The target is the outer membrane lipoprotein carrier protein LolA from Gammaproteobacteria.

Target sequence: MKWIVLFSLCFSIFGDSLKIFKSPLNFNSSITINNERGLVSSGDIFYRNGNFIYSLKLPSDQIIASDKKNIYVQDNDFNQVMIYKNDNSFFLQDLLNNAYKTENFPCPDNCFKIKPDDNSSFKEALISRKDQSIDWIRVLDVKDERILIKFENFKVESSNITYVIPNNYEIINND

Starting minibinder sequence: RERKKRLRQRLLKENIKEIKKAQRALAASSDDDDDDKGIIALFFFLFYFFKYWQKVLEEEAEE

This is the structural model for those sequences.
């Protein structure tokens, strides 16, 4: 008797429907954002389990970084870094899948929907997911403009990242 | 030039307030944290920073 086969079937039923991703997602990707008129933003993101560095190229040369302590917004037009405290500094690592479940949508792969609250700037957001990648996010904003965020050249990557404020930049701490 | 700098600082402060509100609602609305919360938080950062830049470009173009 193959109890592993029986438990594999049971685990498949319980596990597959409860999580967007099976493991912590670490990746690098290019990002483009299009509205109905065309390309409006592009950049590169280095994402490490909730921490990230986003190097924006269009519409302006900026860096946005987030770690467990701070949000940094580096404005290269003015040689300035604005620092904000990251309110969600407790990174909860949790083995249970609870708040967000996948829903079947008419898209090529499984998608899930992010529900707006009463004050959200969007009416609907759909994320196309695969086991260990994101392809796109489609957003309907509150003015009914359709926005497409594409993840291009997505690569799983776990090497450490570190944001460092450039020398000689003005630092503005907004706490 | 200094006016543009102050405009960006004001709009960014407003935008960060929205990001923090969304992050706090995300943390409160789920039973447990996991990798999905991190990706949802990334969505909020990407979308709201995109909205911030839309406002910056609109207001800078009018001057």
């Amino acid at each position: 008797m193959k109890w592993i086969v029986l438990f594999s079937l049971c685990f498949s039923i319980f596990g597959d429907s409860l999580k967007i991703f099976k493991s912590p997602l670490n990746f690098n990707s290019s990002i483009t954002i299009n509205n109905e008129r065309g390309l409006v933003s592009s950049g590169d993101i280095f994402y490490r389990n909730g921490n990230f560095i986003y190097s924006l190229k269009l519409p302006s040369d900026q860096i946005i970084a987030s770690d467990k302590k701070n949000i940094y917004v580096q404005d290269n037009d003015f040689n300035q870094v604005m620092i904000y405290k990251n309110d969600n500094s407790f990174f909860l690592q949790d083995l249970l899948n609870n708040a967000y479940k996948t829903e079947n949508f008419p898209c090529p792969d499984n998608c899930f929907k992010i529900k707006p609250d009463d004050n959200s700037s969007f009416k609907e957001a759909l994320i196309s997911r695969k086991d260990q990648s994101i392809d796109w996010i489609r957003v309907l904003d509150v003015k009914d403009e359709r926005i497409l965020i594409k993840f291009e050249n997505f690569k799983v990557e776990s090497s450490n990242i570190t944001y460092v404020i450039p020398n000689n930049y003005e630092i503005i701490n907004n706490d | 030039r200094e006016r543009k700098k102050r405009l960006r600082q004001r709009l960014l402060k407003e935008n960060i307030k929205e990001i923090k509100k969304a992050q706090r609602a995300l943390a409160a609305s789920s039973d447990d944290d996991d990798d999905d919360k991190g990706i949802i938080a990334l969505f909020f950062f990407l979308f709201y920073f995109f909205k911030y830049w839309q406002k910056v470009l609109e207001e800078e173009a009018e001057e």

All structures and binding effects described here are computed predictions, and none has been measured.

## Mutant 1

What happens when the binder takes R8F in helix 1 with I39A and L46N in helix 2?

Prediction: The modelled interface deteriorates sharply, and no reliable pose emerges. The mutations remove Arg8's salt bridges to target Asp75 and Asp77, shorten Ile39 beside target Phe21, Leu25, Tyr47 and Ile134, and put a polar group where Leu46 meets target Ile31 and Tyr54. Any of these could be responsible.

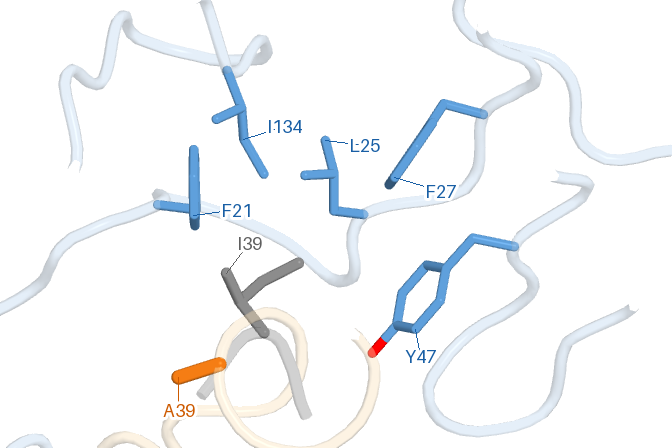
I39A overlaid on the starting pose near target Phe21, Leu25 and Tyr47, with the old side chain gray, the new one orange and target residues blue. In every panel, a dashed line is a polar contact in that particular model; the discussion ignores those that don't recur across predictions.

## Mutant 2

How does the binder fare with R8A in helix 1, D32E in the connecting loop and D35F in helix 2?

Prediction: It scores far below the starting design, with no dependable placement. Alanine cannot make Arg8's salt bridges, and a bulky ring replaces Asp35 beside target Pro24. Asp32 has no stable partner to lose, so the other mutations are likelier causes.

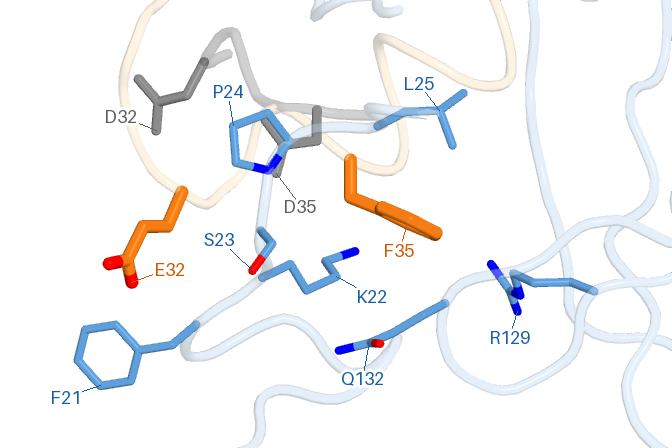
D35F and D32E with target Phe21, Ser23, Pro24 and Leu25.

## Mutant 3

What about L12R in helix 1 with D34N and F50E in helix 2?

Prediction: The combination is predicted to be severely damaging and leaves the pose uncertain. Leu12 rests on target Val73, Met82 and Tyr84, and Phe50 on target Ile33, Val40 and Ile147. Charges probably suit these nonpolar patches poorly, whereas Asp34 only grazes target Lys19.

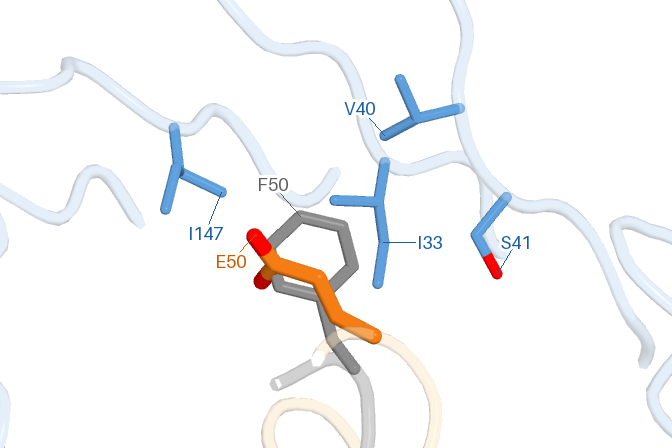
F50E overlaid on the starting pose near target Ile33, Val40 and Ile147.

## Mutant 4

What does F47Q do in helix 2?

Prediction: It underperforms in silico. Phe47 lies against target Ser121, Phe122 and Val139, while glutamine meets target Ile147 instead. The binder shifts, and its Phe43 leaves target Ile114 and Phe122. A nonpolar ring probably helps seat this stretch of helix.

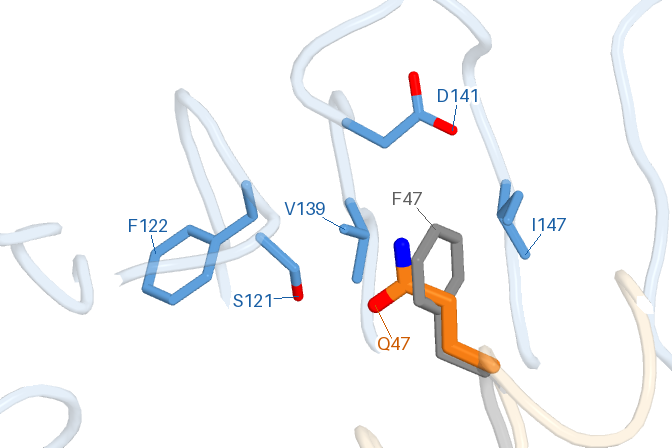
F47Q with target Ser121, Phe122, Val139 and Ile147.

## Mutant 5

How does K5S affect helix 1?

Prediction: This mutant scores below the starting design. Serine keeps Lys5's contact with target Phe78 and hydrogen-bonds to target Gln80, but gives up the salt bridge to target Glu170. The pose moves, and binder Gln9 loses its own bond to Gln80. A long, positive side chain seems to fit better.

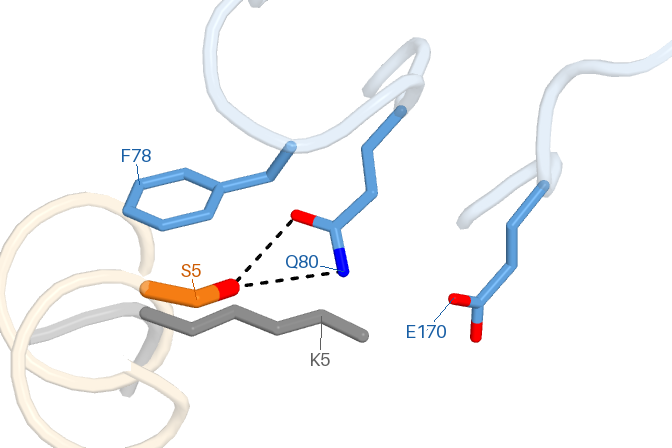
K5S with target Phe78, Gln80 and Glu170.

## Mutant 6

What follows from K4E in helix 1 with F43P and Q54P in helix 2?

Prediction: The mutant badly underperforms in silico, with no trustworthy pose. Phe43 normally nestles among target Ile114, Phe122, Ala125, Ile137 and Val139. Prolines would remove that ring and probably distort the helix, even at the peripheral Gln54. The charge reversal beside target Phe78 may also contribute.

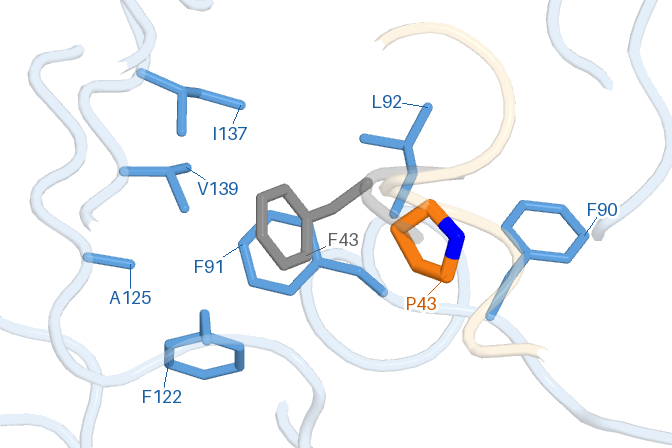
F43P with target Phe122, Ala125, Ile137 and Val139.

## Mutant 7

Does D34S, at the start of helix 2, make a difference?

Prediction: It is predicted to be tolerated, scoring about level, and is not kept. Asp34 only brushes target Lys19 and serine finds no lasting partner, so little seems to depend on this side chain.

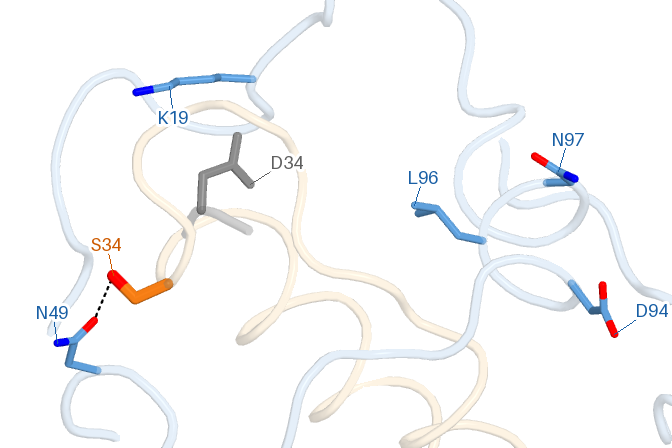
D34S with target Lys19, Asn49 and Asp94.

## Mutant 8

What comes of Q9V in helix 1 with I40L and L57V in helix 2?

Prediction: The mutant scores far below the starting design and cannot be placed with confidence. Valine cannot form Gln9's hydrogen bond to target Gln80. The other mutations reshape side chains lying against target Tyr100 and Ile114 (Ile40) and Pro59 (Leu57). These modest changes do not clearly explain so large a drop.

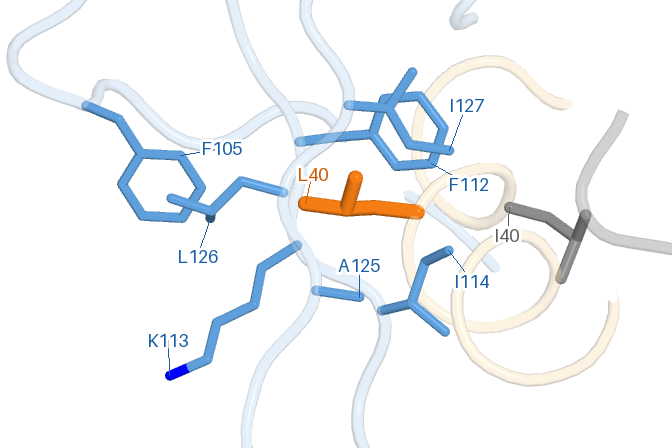
I40L overlaid on the starting pose near target Phe112, Ile114 and Ile127.

## Mutant 9

What does I40S alone do in helix 2?

Prediction: The modelled interface holds about steady, and the starting design remains the working design. Serine trades target Tyr100 and Ile114 for Leu96. The pose shifts, and binder Asp36 lets go of target Ile20. Despite its nonpolar surroundings, position 40 apparently does not require a large side chain.

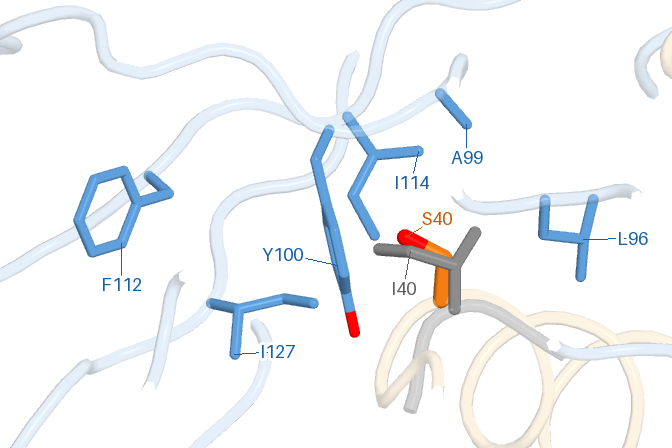
I40S with target Leu96, Tyr100 and Ile114.

## Mutant 10

What about D31V in the connecting loop?

Prediction: It is predicted to be advantageous and becomes the working design. Asp31 has no consistent partner, whereas valine settles against target Thr102 and Phe112, probably covering nonpolar surface that suits a charge poorly. Binder Arg24 and Asp33 also gain salt bridges to target Asp87 and Lys19, respectively, although binder Leu46 leaves target Ile31.

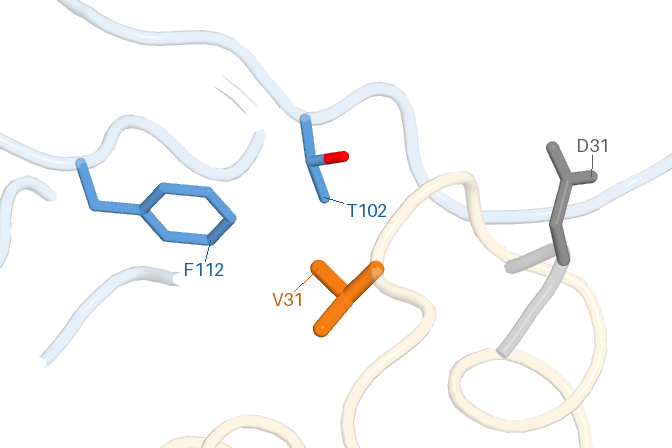
D31V with target Thr102 and Phe112, the earlier binder overlaid on the new pose.

## Mutant 11

How do K5R and N15M in helix 1 fare with D32E in the loop?

Prediction: The modelled interface improves, and all three mutations are carried forward. Arg5 retains target Phe78 and the Glu170 salt bridge, and adds a hydrogen bond to target Gln80. Met15 skims target Ile64 and Val73, which Asn15 does not, while Glu32 stays unengaged. Binder Lys21 also pairs with target Asp117. Arginine's extra bonding may help, but no mutation here is tested alone.

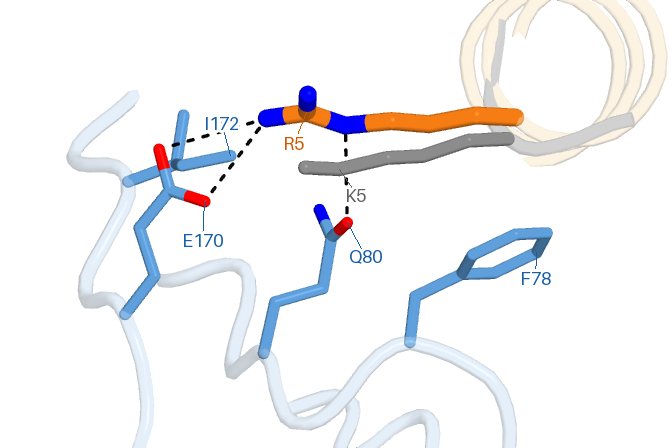
K5R with target Phe78, Gln80 and Glu170.

## Mutant 12

What is the effect of L12W in helix 1?

Prediction: It scores far below the working design. Tryptophan keeps target Val73 and Met82 but loses Tyr84. Further along the helix, binder Lys21, Ala25 and Ala28 part from target Asp117, Ala99 and Leu95, respectively. Together with the earlier L12R combination, this suggests a site suited to a medium-sized nonpolar residue.

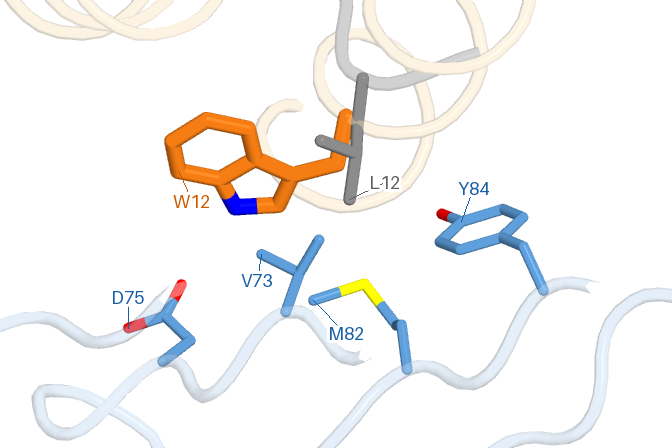
L12W with target Val73, Met82 and Tyr84.

## Mutant 13

What happens with A25S and A28G in helix 1 and F47R in helix 2?

Prediction: The modelled interface deteriorates and the pose shifts. Ser25 gives up alanine's packing on target Asn98, Ala99 and Tyr100, and Gly28 loses target Leu95. Arg47 hydrogen-bonds to target Ser121 and keeps Val139 but loses Phe122. That echoes F47Q, though the helix 1 mutations may share the cost.

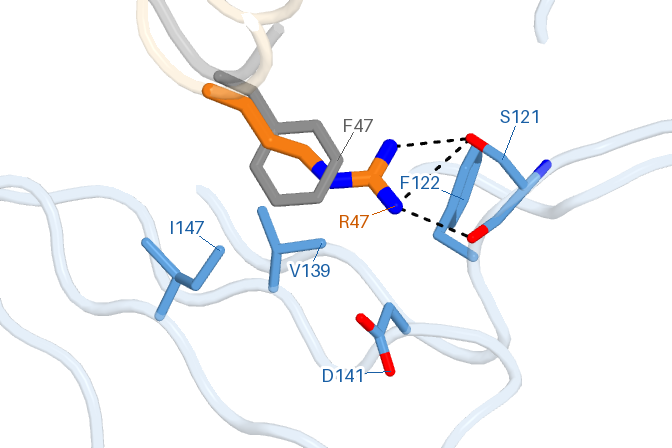
F47R with target Ser121, Phe122 and Val139.

## Mutant 14

How does L26M play out in helix 1?

Prediction: It underperforms the working design in silico. Leu26 by now only grazes target Tyr100, while methionine reaches target Phe90. That contact may come at its neighbors' expense: binder Lys21 loses target Asp117, Gln23 its hydrogen bond to target Asn86, and Ala25 its packing on target Ala99.

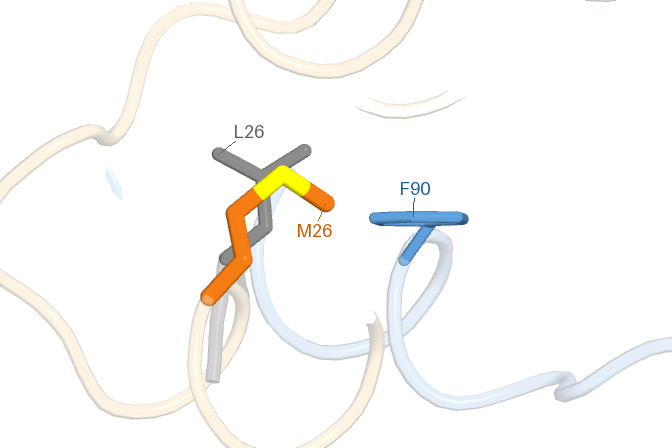
L26M with target Phe90.

## Mutant 15

What does F50G do in helix 2?

Prediction: It is predicted to be damaging. Phe50 covers target Ile33, Val40, Ser41 and Ile147, whereas glycine only comes within slight reach of Ile33 and Val40. Losing the ring probably leaves this patch unfilled, and glycine may loosen the helix. The earlier F50E combination also fits a preference for nonpolar bulk.

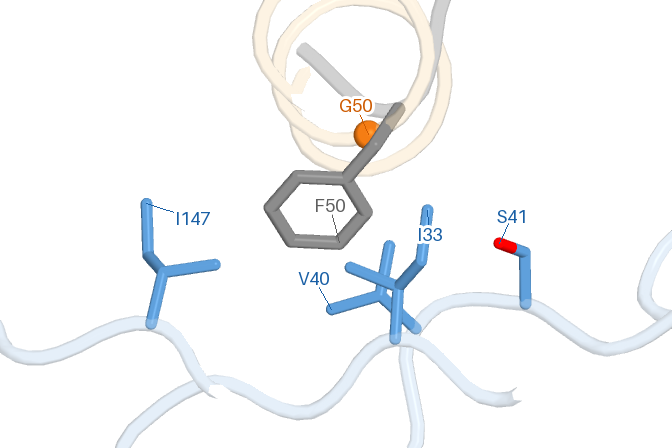
F50G with target Ile33, Val40, Ser41 and Ile147.

## Mutant 16

And L57F, near the end of helix 2?

Prediction: It scores about the same as the working design and is not adopted. Both side chains lean on target Pro59, and the ring finds no further partner. This edge of the interface seems to allow extra bulk without rewarding it.

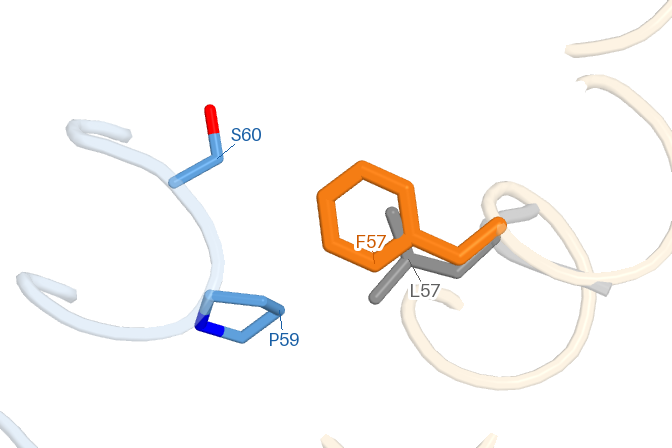
L57F with target Pro59 and Ser60.

## Mutant 17

What does D36L do early in helix 2?

Prediction: It outperforms the working design in silico and replaces it. Leucine keeps Asp36's contact with target Ile20 and adds Phe112, probably matching these nonpolar residues better than a carboxylate. Binder Asp33 and Asp35 gain hydrogen bonds to the backbone of target Ile20 and Leu25, respectively. The salt bridge from binder Lys21 to target Asp117 disappears, so it seems dispensable.

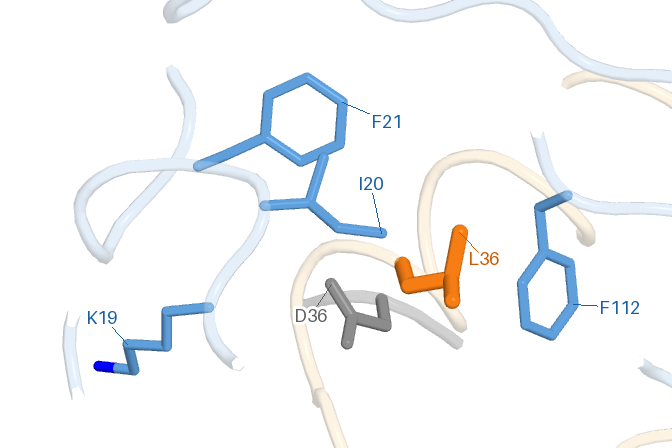
D36L with target Ile20, Phe21 and Phe112.

## Mutant 18

How does the binder respond to F45G in helix 2?

Prediction: The modelled interface deteriorates. Phe45 spans target Phe52, Ile64, Ser66 and Ile71, while glycine keeps only a faint contact with Phe52. Binder Asp35 also loses packing on target Pro24 and Leu25, and Ile39 on target Phe27. The ring probably both fills space and steadies the helix.

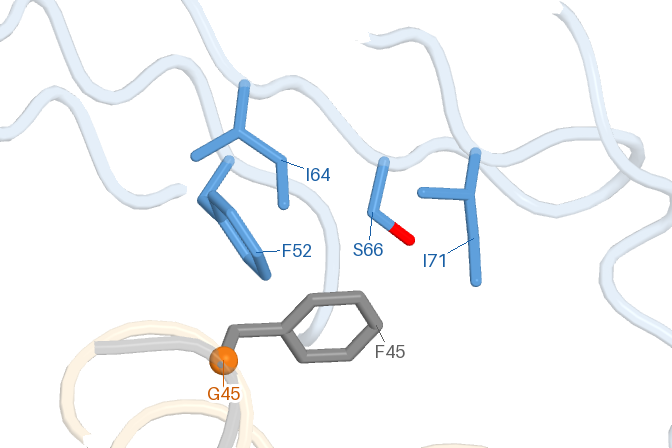
F45G with target Phe52, Ile64, Ser66 and Ile71.

## Mutant 19

What results from A22I and R24E in helix 1 with L36Y in helix 2?

Prediction: The combination is predicted to be very damaging, and the pose shifts. Ile22 keeps alanine's contact with target Tyr100, but Glu24 loses Arg24's salt bridge to target Asp87 and may be repelled by it. Tyr36 retains target Phe112 but leaves Ile20, and binder Asp33 loses its bond to that residue's backbone. Charge reversal and added bulk are both plausible causes.

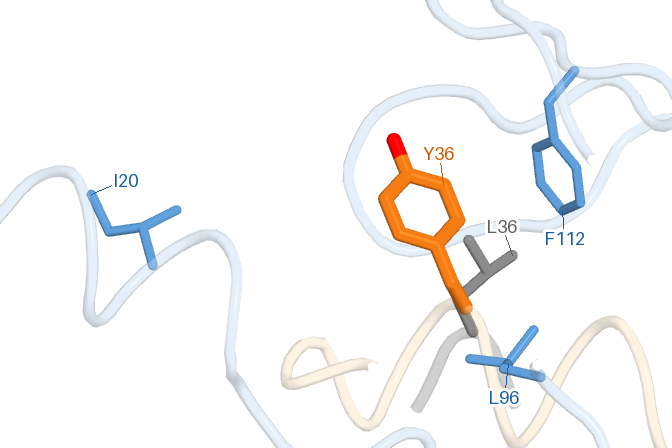
L36Y with target Ile20, Leu96 and Phe112.

## The resulting design

The best design overall is mutant 17, carrying K5R, N15M, D31V, D32E and D36L. It scores far above the starting design, with a confidently predicted interface.

Final sequence: RERKRRLRQRLLKEMIKEIKKAQRALAASSVEDDDLKGIIALFFFLFYFFKYWQKVLEEEAEE

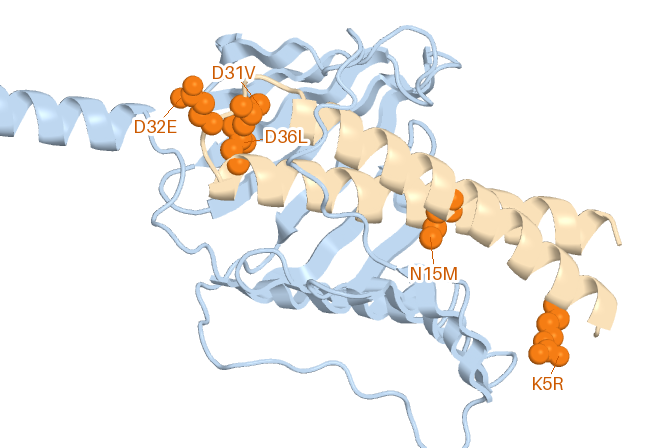
The final complex, with the target pale blue, the binder pale orange and side chains that differ from the start as orange spheres.

## What does LolA want from a binder?

The predictions favor a nonpolar, aromatic-rich helix 2. Binder Phe45 covers target Phe52, Ile64 and Ile71, Phe47 meets target Phe122 and Val139, and Phe50 covers target Ile33, Val40 and Ile147. Single mutations support keeping each ring. Binder Ile39, Phe43 and Leu46 also lie against nonpolar surface, but are changed only in combinations.

Around the loop, the predictions favor aliphatic side chains over aspartate: Val31 against target Thr102 and Phe112, and Leu36 against target Ile20 and Phe112. On helix 1, they favor a long, positive residue at position 5 for target Glu170, leucine at 12 for target Val73 and Met82, and leucine over methionine at 26. Binder Arg8 and Arg24 complement target Asp75/Asp77 and Asp87, respectively, though neither is tested alone.

Binder positions 34, 40 and 57 each accept a substitution with little predicted effect. The changes to avoid are glycine or polar residues in place of the central phenylalanines, tryptophan at 12 and, less certainly, prolines in helix 2 or loss of positive charge opposite the target's acidic residues.